The target was a YlbF family regulator from Clostridia, a small, mostly helical bacterial protein, and the chain used here may be only one domain of it.

Target sequence: MHNVFAKTRELADAIMQSEIYHQMRAAEEKAMKNPEASAILGEYMEAKGAVEMLLQSGDPDPAALKELSEKMDNCQERLQLIDEIVQLTQTREAFGNLIGQINQLLRFIVSGQVDDGGCGGSCDSCGSCDSCGGCSH

The binder sat on a surface made by several target helices. Its middle was greasy, with Met32, Leu41, Met45, Leu79, Ile85 and Leu88, and its surroundings were charged: Arg25, Lys48 and Arg92 were positive, while Glu28, Glu29, Glu52 and Glu77 were negative. Everything reported below, structures and outcomes alike, came from computer models, and nothing was measured at the bench.

The starting binder was a minibinder of 92 residues. Its third and fourth helices, together with the loop that followed them, supplied most of the modelled interface.

Starting binder: MRRLDRRLPPPERYERVRGRYARHAYLGGEALERGDEREAERLERLMVRDRAEAERLRAAMPGAPELPPPSPEEWEFLLRLELANFRPRRRR

Predicted complex (target, then binder):
Amino acid sequence: MHNVFAKTRELADAIMQSEIYHQMRAAEEKAMKNPEASAILGEYMEAKGAVEMLLQSGDPDPAALKELSEKMDNCQERLQLIDEIVQLTQTREAFGNLIGQINQLLRFIVSGQVDDGGCGGSCDSCGSCDSCGGCSH
Amino acid sequence: MRRLDRRLPPPERYERVRGRYARHAYLGGEALERGDEREAERLERLMVRDRAEAERLRAAMPGAPELPPPSPEEWEFLLRLELANFRPRRRR
């Protein structure tokens, strides 16, 4: 039917067979199975839930919100010290760079320009992995 | 959803809410598998509300045990969603 969609599927398959995609998926699995990371994520999620409960009360105590927010920040800082989380962050950046390069080529076809997209200085703006079948980083 | 939940006695409402929490976690995991982050986040918000309701119901029941931590399956969804959202600010 449409050769464009067939080639797009082939591109997606090539991305999912890439070394960096597999490294990112492996890093995700290791992070999920790390008991320290799981415990810290649990603390983070409890604090986040408590914030949401306070906001629903309609008269949240500012000091309580501040303490919970600081706990959430502390959890995020501790997560970034875990090797598996560092590896995940690094592989997500590398995968994002791959996607960004692909998006630059595609934008050139449409606009005749490269480097103007969200990837012009940020992999998170190129988080168009969402359009490549989900954000499973 | 909660068509009759407010009419149930507190122990039965508590069990209904726990079951709903587990079902939302299951559906959330499926949403993440298909890349539907918006639906996964919606289901996570429903789980937050369900847990808060379970706490209120538990507090209103004499001698009720503490609310257990999420099951391994429920934790897996929550961890996967939280990990999917865990991205440090880019170097800019």

For the variant with tryptophan in place of Arg80, predicted affinity for the target fell relative to the baseline, which was still the starting binder. Arg80 was on the fourth helix, resting against the target's Met32, a close neighbor in sequence of Glu28 and Glu29. The model did not settle on a reliable position for the tryptophan. A likely reason for the drop was the loss of a positive charge near those acids. The baseline stayed as it was.

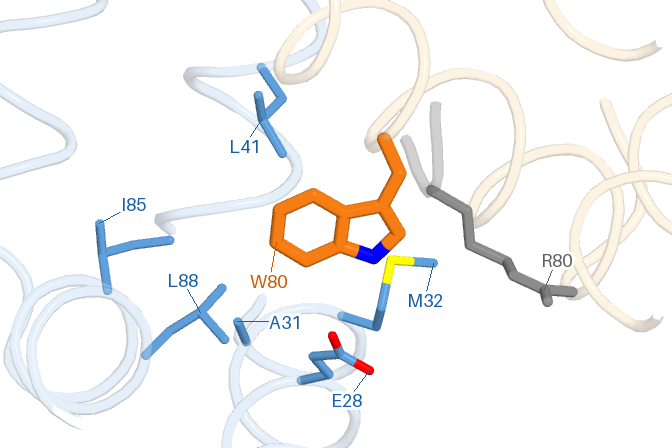
Tryptophan (orange) in place of the binder's Arg80 (gray), with target residues including Glu28, Met32 and Leu88 in blue. Dashes in these pictures mark polar contacts in a single prediction; the text goes by what most predictions agree on, which may be fewer bonds.

The binder with isoleucine in place of Val48 was expected to bind the target less avidly than the baseline. Val48, on the third helix, lay against the target's Glu52. Isoleucine is only slightly larger and just as greasy, and its placement was uncertain in the model. Extra greasy bulk probably had little to gain beside a charged glutamate. Val48 was kept.

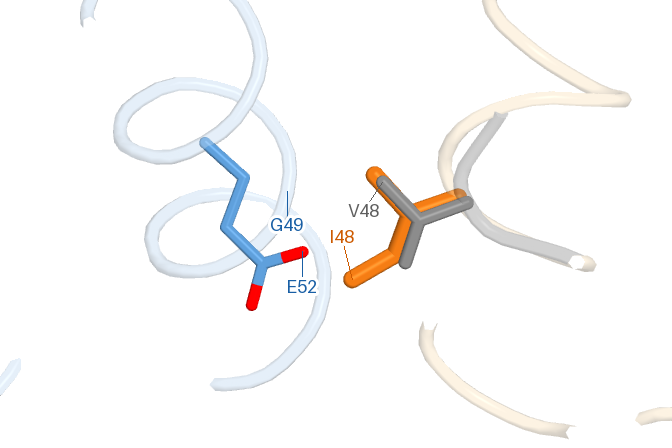
Isoleucine in place of the binder's Val48, shown with the target's Gly49 and Glu52.

Swapped into the baseline, leucine in place of Glu37 was predicted not to alter binding to the target. Glu37, on the third helix, had been near the target's Asp130, a pairing of two negative charges. Leucine removed that repulsion but formed no lasting contact of its own, and the whole pose moved somewhat. The repulsion had perhaps cost little to begin with. The swap was not carried forward.

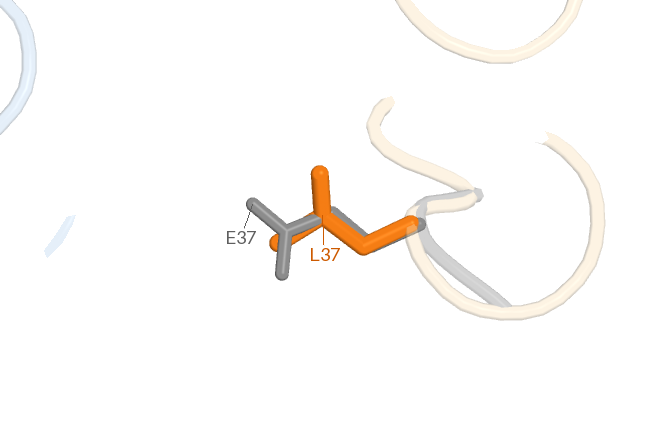
Leucine in place of the binder's Glu37, with no target residue close enough to be drawn.

Taken alone, the variant with aspartate in place of Glu82 was predicted to bind the target less tightly than the baseline. Glu82, on the fourth helix, did two jobs: it made a salt bridge with the target's Lys48 and lay along Leu41, Tyr44 and Met45. Aspartate keeps the negative charge on a shorter side chain, and the model could not place it with confidence. The lost length probably made both jobs harder. Glu82 stayed.

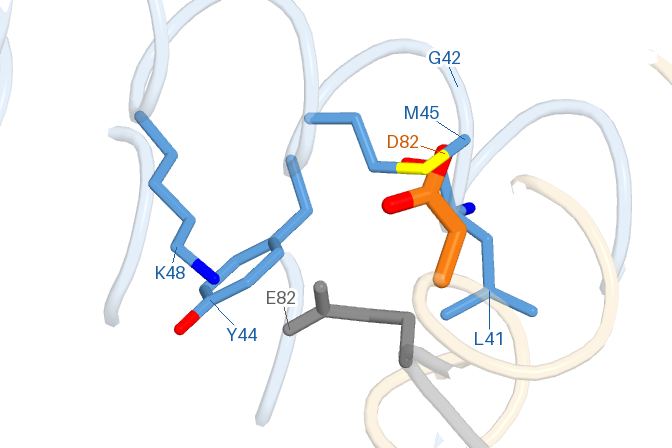
Aspartate in place of the binder's Glu82, shown with the target's Leu41, Gly42, Tyr44, Met45 and Lys48.

With proline introduced in place of Glu66, binding to the target was expected to stay about the same. Glu66 was in a loop and had no lasting contact with the target, and the proline's own position was unclear. A residue so far from the interface had little direct influence to lose, which fits the result. The baseline was unchanged.

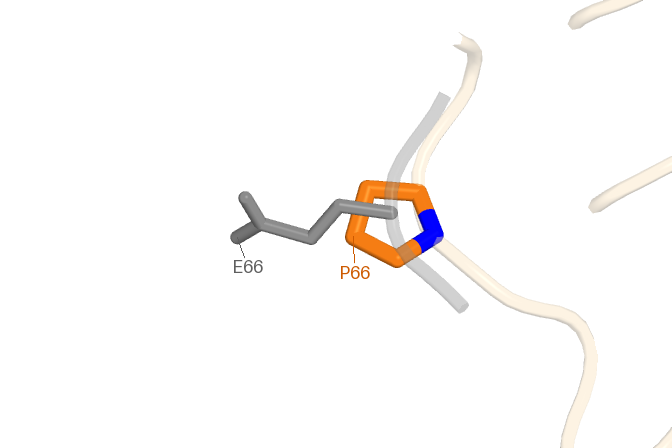
Proline in place of the binder's Glu66, with no target residue close enough to be drawn.

For the variant with valine in place of Arg80, predicted affinity for the target fell relative to the baseline. This was again the fourth-helix arginine beside the target's Met32. Valine is much smaller than tryptophan but equally uncharged, and it too lacked a dependable placement. The loss of positive charge could account for both results, whatever the size of the replacement. Arg80 remained.

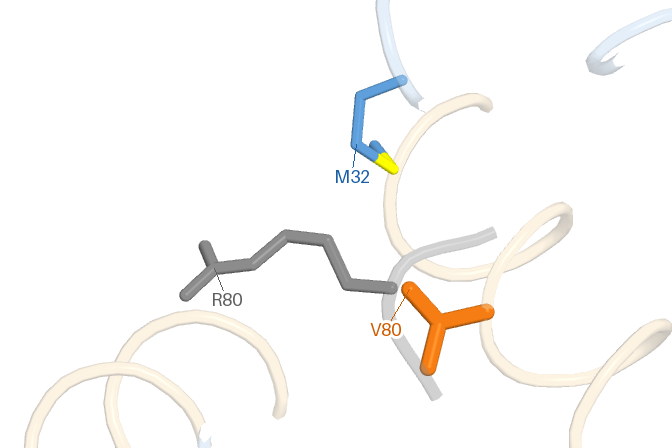
Valine in place of the binder's Arg80, shown with the target's Met32.

The binder with arginine in place of Ala59 and alanine in place of Leu79 was expected to bind the target more avidly than the baseline. Position 59, on the third helix, had no lasting target contact before or after. On the fourth helix, Leu79 had covered the target's Met32, Ser38 and Leu41, whereas Ala79 sat against Met32 and Met45. The pose also shifted: the binder's Glu55 came to rest on the target's Met53, and Leu78 left Met45. A smaller residue at 79 may have allowed a closer fit, but the two swaps were made together and neither can be given the credit. Both entered the baseline.

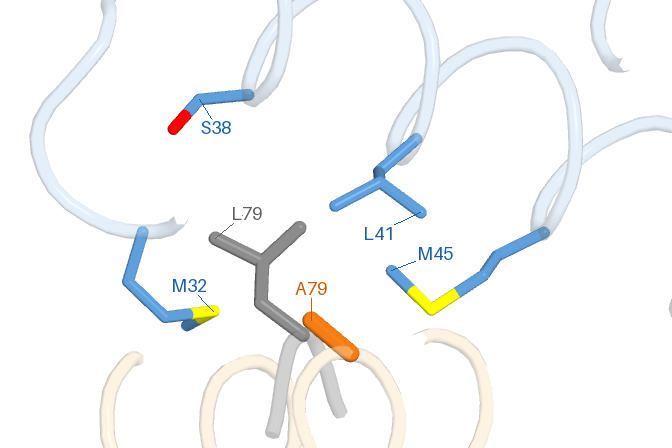
Alanine in place of the binder's Leu79, shown with the target's Met32, Ser38, Leu41 and Met45.

Swapped into this new baseline, isoleucine in place of Ala52 was predicted to boost binding to the target by a large margin. Ala52, on the third helix, had made only marginal contact with the target's Met53 and Gln56. Isoleucine lay firmly against both. The likely reason was simple: a larger greasy side chain covered Met53 and the carbon portion of Gln56 where alanine had been too small. Ile52 joined the baseline.

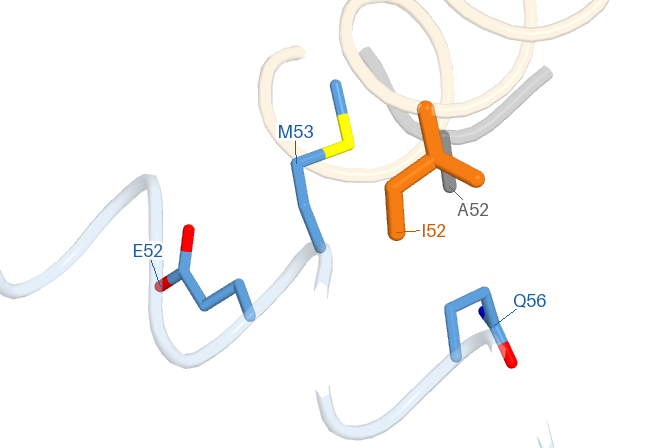
Isoleucine in place of the binder's Ala52, shown with the target's Glu52, Met53 and Gln56.

Taken alone, the variant with aspartate in place of Glu33 was predicted to bind the target less tightly than the baseline. Glu33, on the second helix, had no steady contact, and the aspartate only grazed the target's Tyr21 and Arg25. Elsewhere, the binder's Trp75 gained Leu41, but Glu82 no longer lay against Lys48, and the hydrogen bond from the backbone of Leu83 to Arg92 disappeared. Those losses may have outweighed the gains. Glu33 was retained.

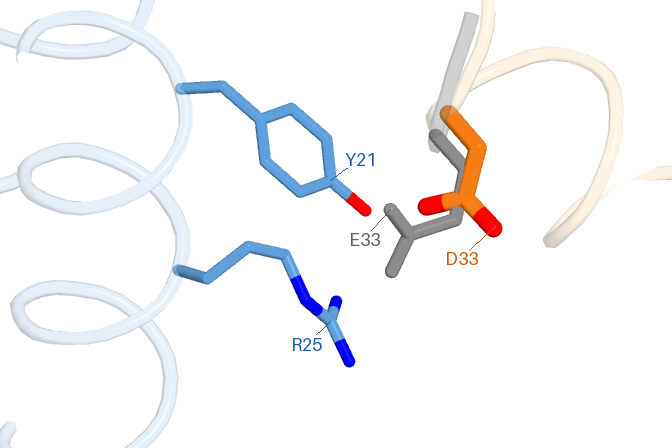
Aspartate in place of the binder's Glu33, shown with the target's Tyr21 and Arg25.

With serine introduced in place of Arg2, binding to the target was expected to weaken. Arg2 was on the first helix, and neither it nor the serine had a lasting target contact. The model even showed new hydrogen bonds from the backbones of the binder's Ala84 and Phe86 to the target's Arg92. The contacts therefore gave no explanation for the weaker prediction. Arg2 stayed in the baseline.

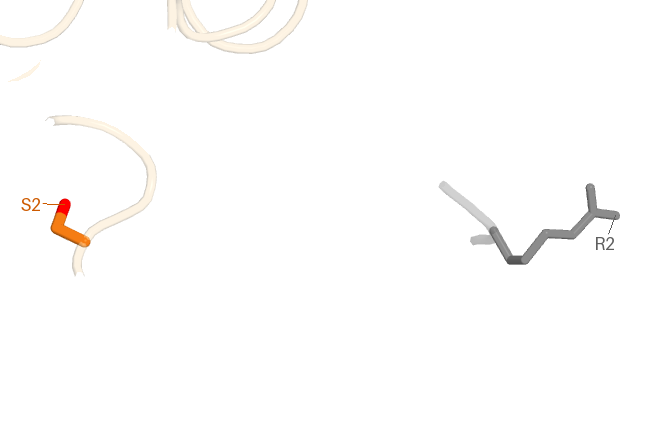
Serine in place of the binder's Arg2, with no target residue close enough to be drawn.

For the variant with valine in place of Arg51, predicted affinity for the target stayed level with the baseline. Arg51, on the third helix, used its side chain to hydrogen-bond to the backbone of the target's Gly49 and also lay on Met53. Valine gave up the hydrogen bond and only grazed Met53. The arginine's contacts looked useful, yet the model put little value on them, perhaps because a greasy valine was also tolerable near Met53. Arg51 was kept.

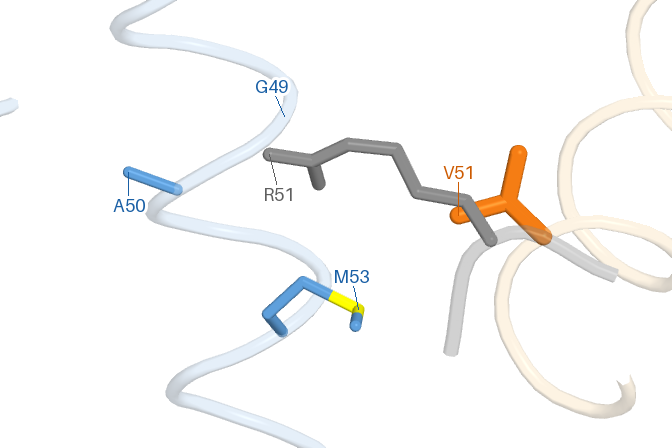
Valine in place of the binder's Arg51, shown with the target's Gly49, Ala50 and Met53.

The binder with tryptophan in place of Phe86 was expected to bind the target less avidly than the baseline. Phe86, in the loop after the fourth helix, rested on the target's Gln76, Leu79, Gln80 and Ile85. Tryptophan kept all four, added Leu88, and formed hydrogen bonds to Thr89 and, through its backbone, to Arg92. The binder's Glu44, however, lost its salt bridge with Lys48, and Glu82 moved off the same lysine. The larger ring may have gained local contacts at the expense of those charged ones. Phe86 remained.

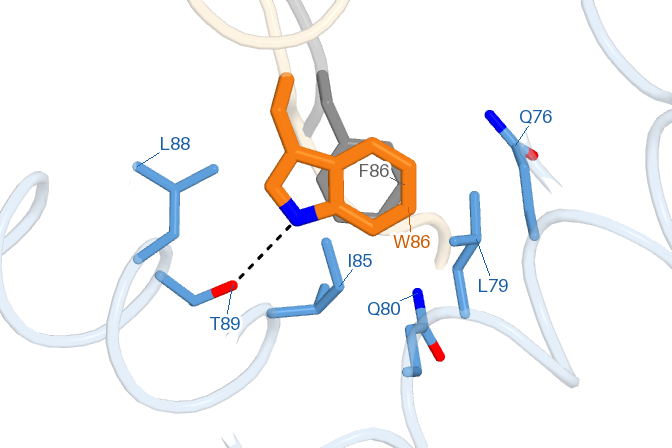
Tryptophan in place of the binder's Phe86, shown with target residues including Gln76, Leu79, Ile85 and Thr89.

Swapped into the baseline, leucine in place of Arg80 was predicted to impair binding to the target severely. As before, the arginine had lain on the target's Met32, and the model offered no trustworthy position for its replacement. Leucine is greasy and uncharged, so a missing positive charge was the feature it shared with the tryptophan and valine variants. The baseline kept Arg80.

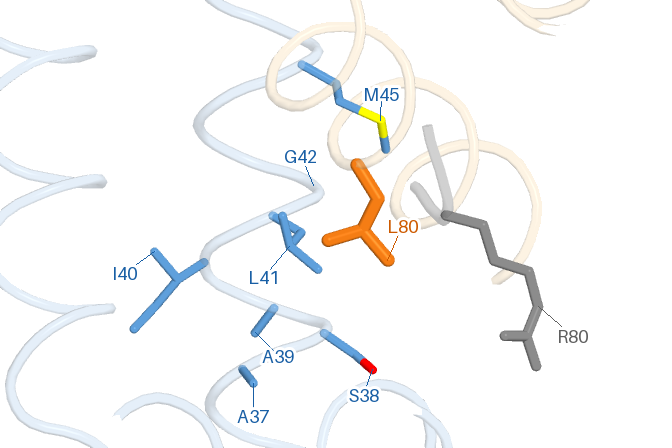
Leucine in place of the binder's Arg80, shown with target residues including Ser38, Leu41 and Met45.

Taken alone, the variant with leucine in place of Glu37 was predicted to bind the target more tightly than the baseline. The same swap had made no difference in the starting binder, but the baseline now carried Arg59, Ala79 and Ile52. In this setting neither Glu37 nor Leu37 had a steady target contact, and the one recorded change was a loss, as Glu82 no longer lay against the target's Lys48. The contacts did not explain the gain, which seemed to depend on the surrounding design. Leu37 was carried forward.

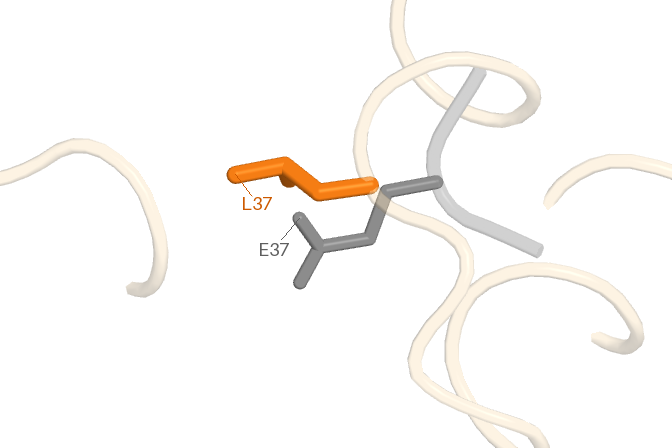
Leucine in place of the binder's Glu37 in the updated baseline, with no target residue close enough to be drawn.

With methionine introduced in place of Leu83, binding to the target was expected to weaken greatly. Leu83, on the fourth helix, covered the target's Met32 and Leu88, and its backbone hydrogen-bonded to Arg92. Methionine kept all of this and also reached Ala31, Leu41 and Ile85. Arg51 lost its packing against Gly49 and Met53, and Trp75 left Ser38. These losses seemed too modest to explain so large a drop, so the cause was unclear. Leu83 stayed.

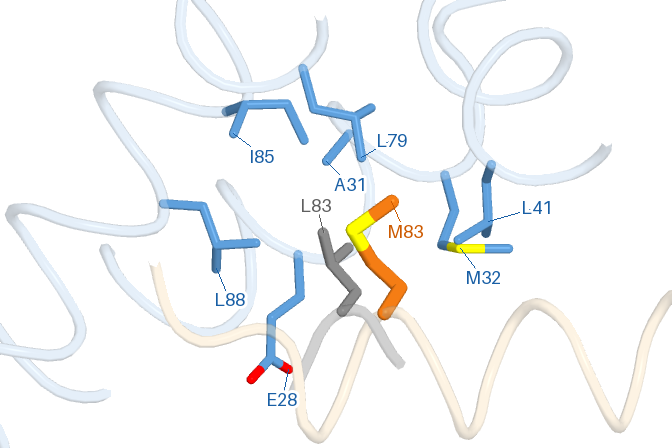
Methionine in place of the binder's Leu83, shown with target residues including Ala31, Met32, Leu41 and Leu88.

For the variant with methionine in place of Ala79, predicted affinity for the target fell far below the baseline. Ala79 lay on the target's Met32 and Met45, and methionine touched both as well as Ser38. Meanwhile Arg51 lost its hydrogen bond to the backbone of Gly49, and Trp75 moved off Ser38. The longer side chain probably crowded this spot and disturbed its neighbors. Ala79 was retained.

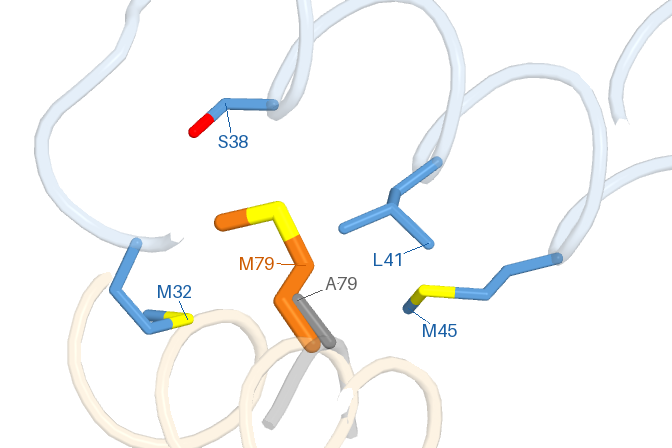
Methionine in place of the binder's Ala79, shown with the target's Met32, Ser38, Leu41 and Met45.

The binder with glutamate in place of Arg51 and isoleucine in place of Ala79 was expected to bind the target far less avidly than the baseline. Arg51 had by now also formed a salt bridge with the target's Glu52, and Glu51 kept no steady contact at all. Ile79 lay on Leu41 and Met45 but gave up Met32. Two more salt bridges vanished, Glu33 with Arg25 and Glu44 with Lys48. Placing a negative charge near Glu52 and a bulkier residue at 79 could each have done harm, and the paired swap could not separate them. Neither was adopted.

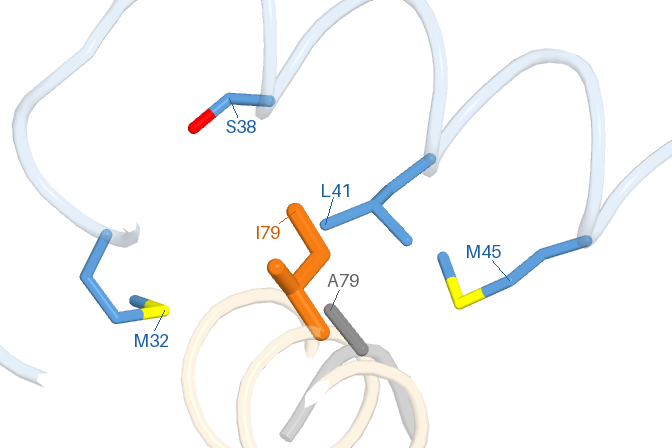
Isoleucine in place of the binder's Ala79, shown with the target's Met32, Ser38, Leu41 and Met45.

Swapped into the baseline, arginine in place of Glu55 was predicted to impair binding to the target. Glu55, on the third helix, lay against the target's Met53, and so did the arginine. With that contact preserved, the contacts did not explain the loss. The reversal of charge was the plainest difference and a possible cause. Glu55 was kept.

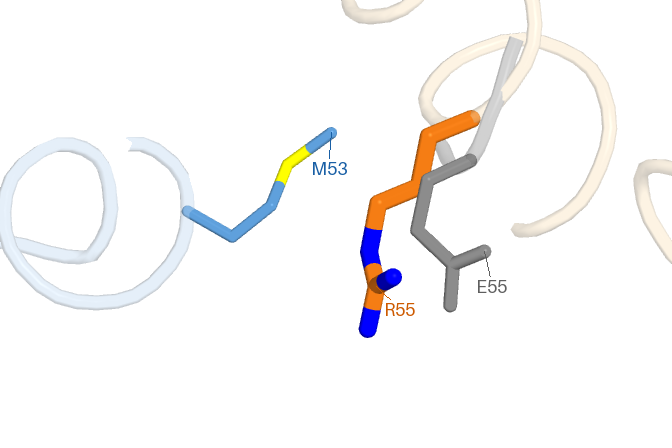
Arginine in place of the binder's Glu55, shown with the target's Met53.

The best design overall was therefore the baseline with Leu37, Ile52, Arg59 and Ala79, predicted to bind far more strongly than the starting binder.

Final binder: MRRLDRRLPPPERYERVRGRYARHAYLGGEALERGDLREAERLERLMVRDRIEAERLRRAMPGAPELPPPSPEEWEFLARLELANFRPRRRR

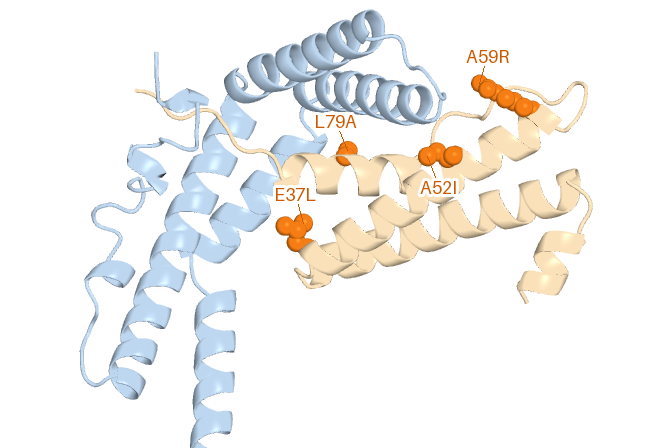
The whole final complex, with the target in pale blue, the binder in pale orange and the side chains that differ from the start as orange spheres.

Overall, the predictions favored a binder that covered the target's greasy center with side chains of the right size and matched the charges around it. On the fourth helix, Trp75, Ala79 and Leu83 covered the patch around Met32, Met45 and Leu88, and in the loop Phe86 sat over Leu79 and Ile85. Position 79 appeared to want a small residue: methionine there was costly, and isoleucine was part of a pair that failed badly, although the original gain with alanine came alongside Arg59. Leucine at 83 and phenylalanine at 86 were favored over larger or longer replacements, even ones that made more contacts. On the third helix, position 52 wanted a greasy side chain big enough to reach Met53 and Gln56, while valine was preferred to isoleucine at 48, beside Glu52.

Among the charged positions, Arg80 was the clearest case. All three uncharged replacements were predicted to do worse, and in the final model it formed a salt bridge with the target's Glu29. Glu82 needed both its charge and its length to serve Lys48, which Glu44 also paired with. Glutamate was favored over aspartate at 33, where it met Arg25 in the final model, and over arginine at 55. Position 51 was more forgiving, since valine matched arginine, though a glutamate there was part of a failed pair. The things to avoid were uncharged residues at 80, a shortened acid at 82 and added bulk at 79. Leucine at 37 helped only in the later baseline, and Arg2 mattered without touching the target, so effects away from the interface were best treated as dependent on the rest of the design.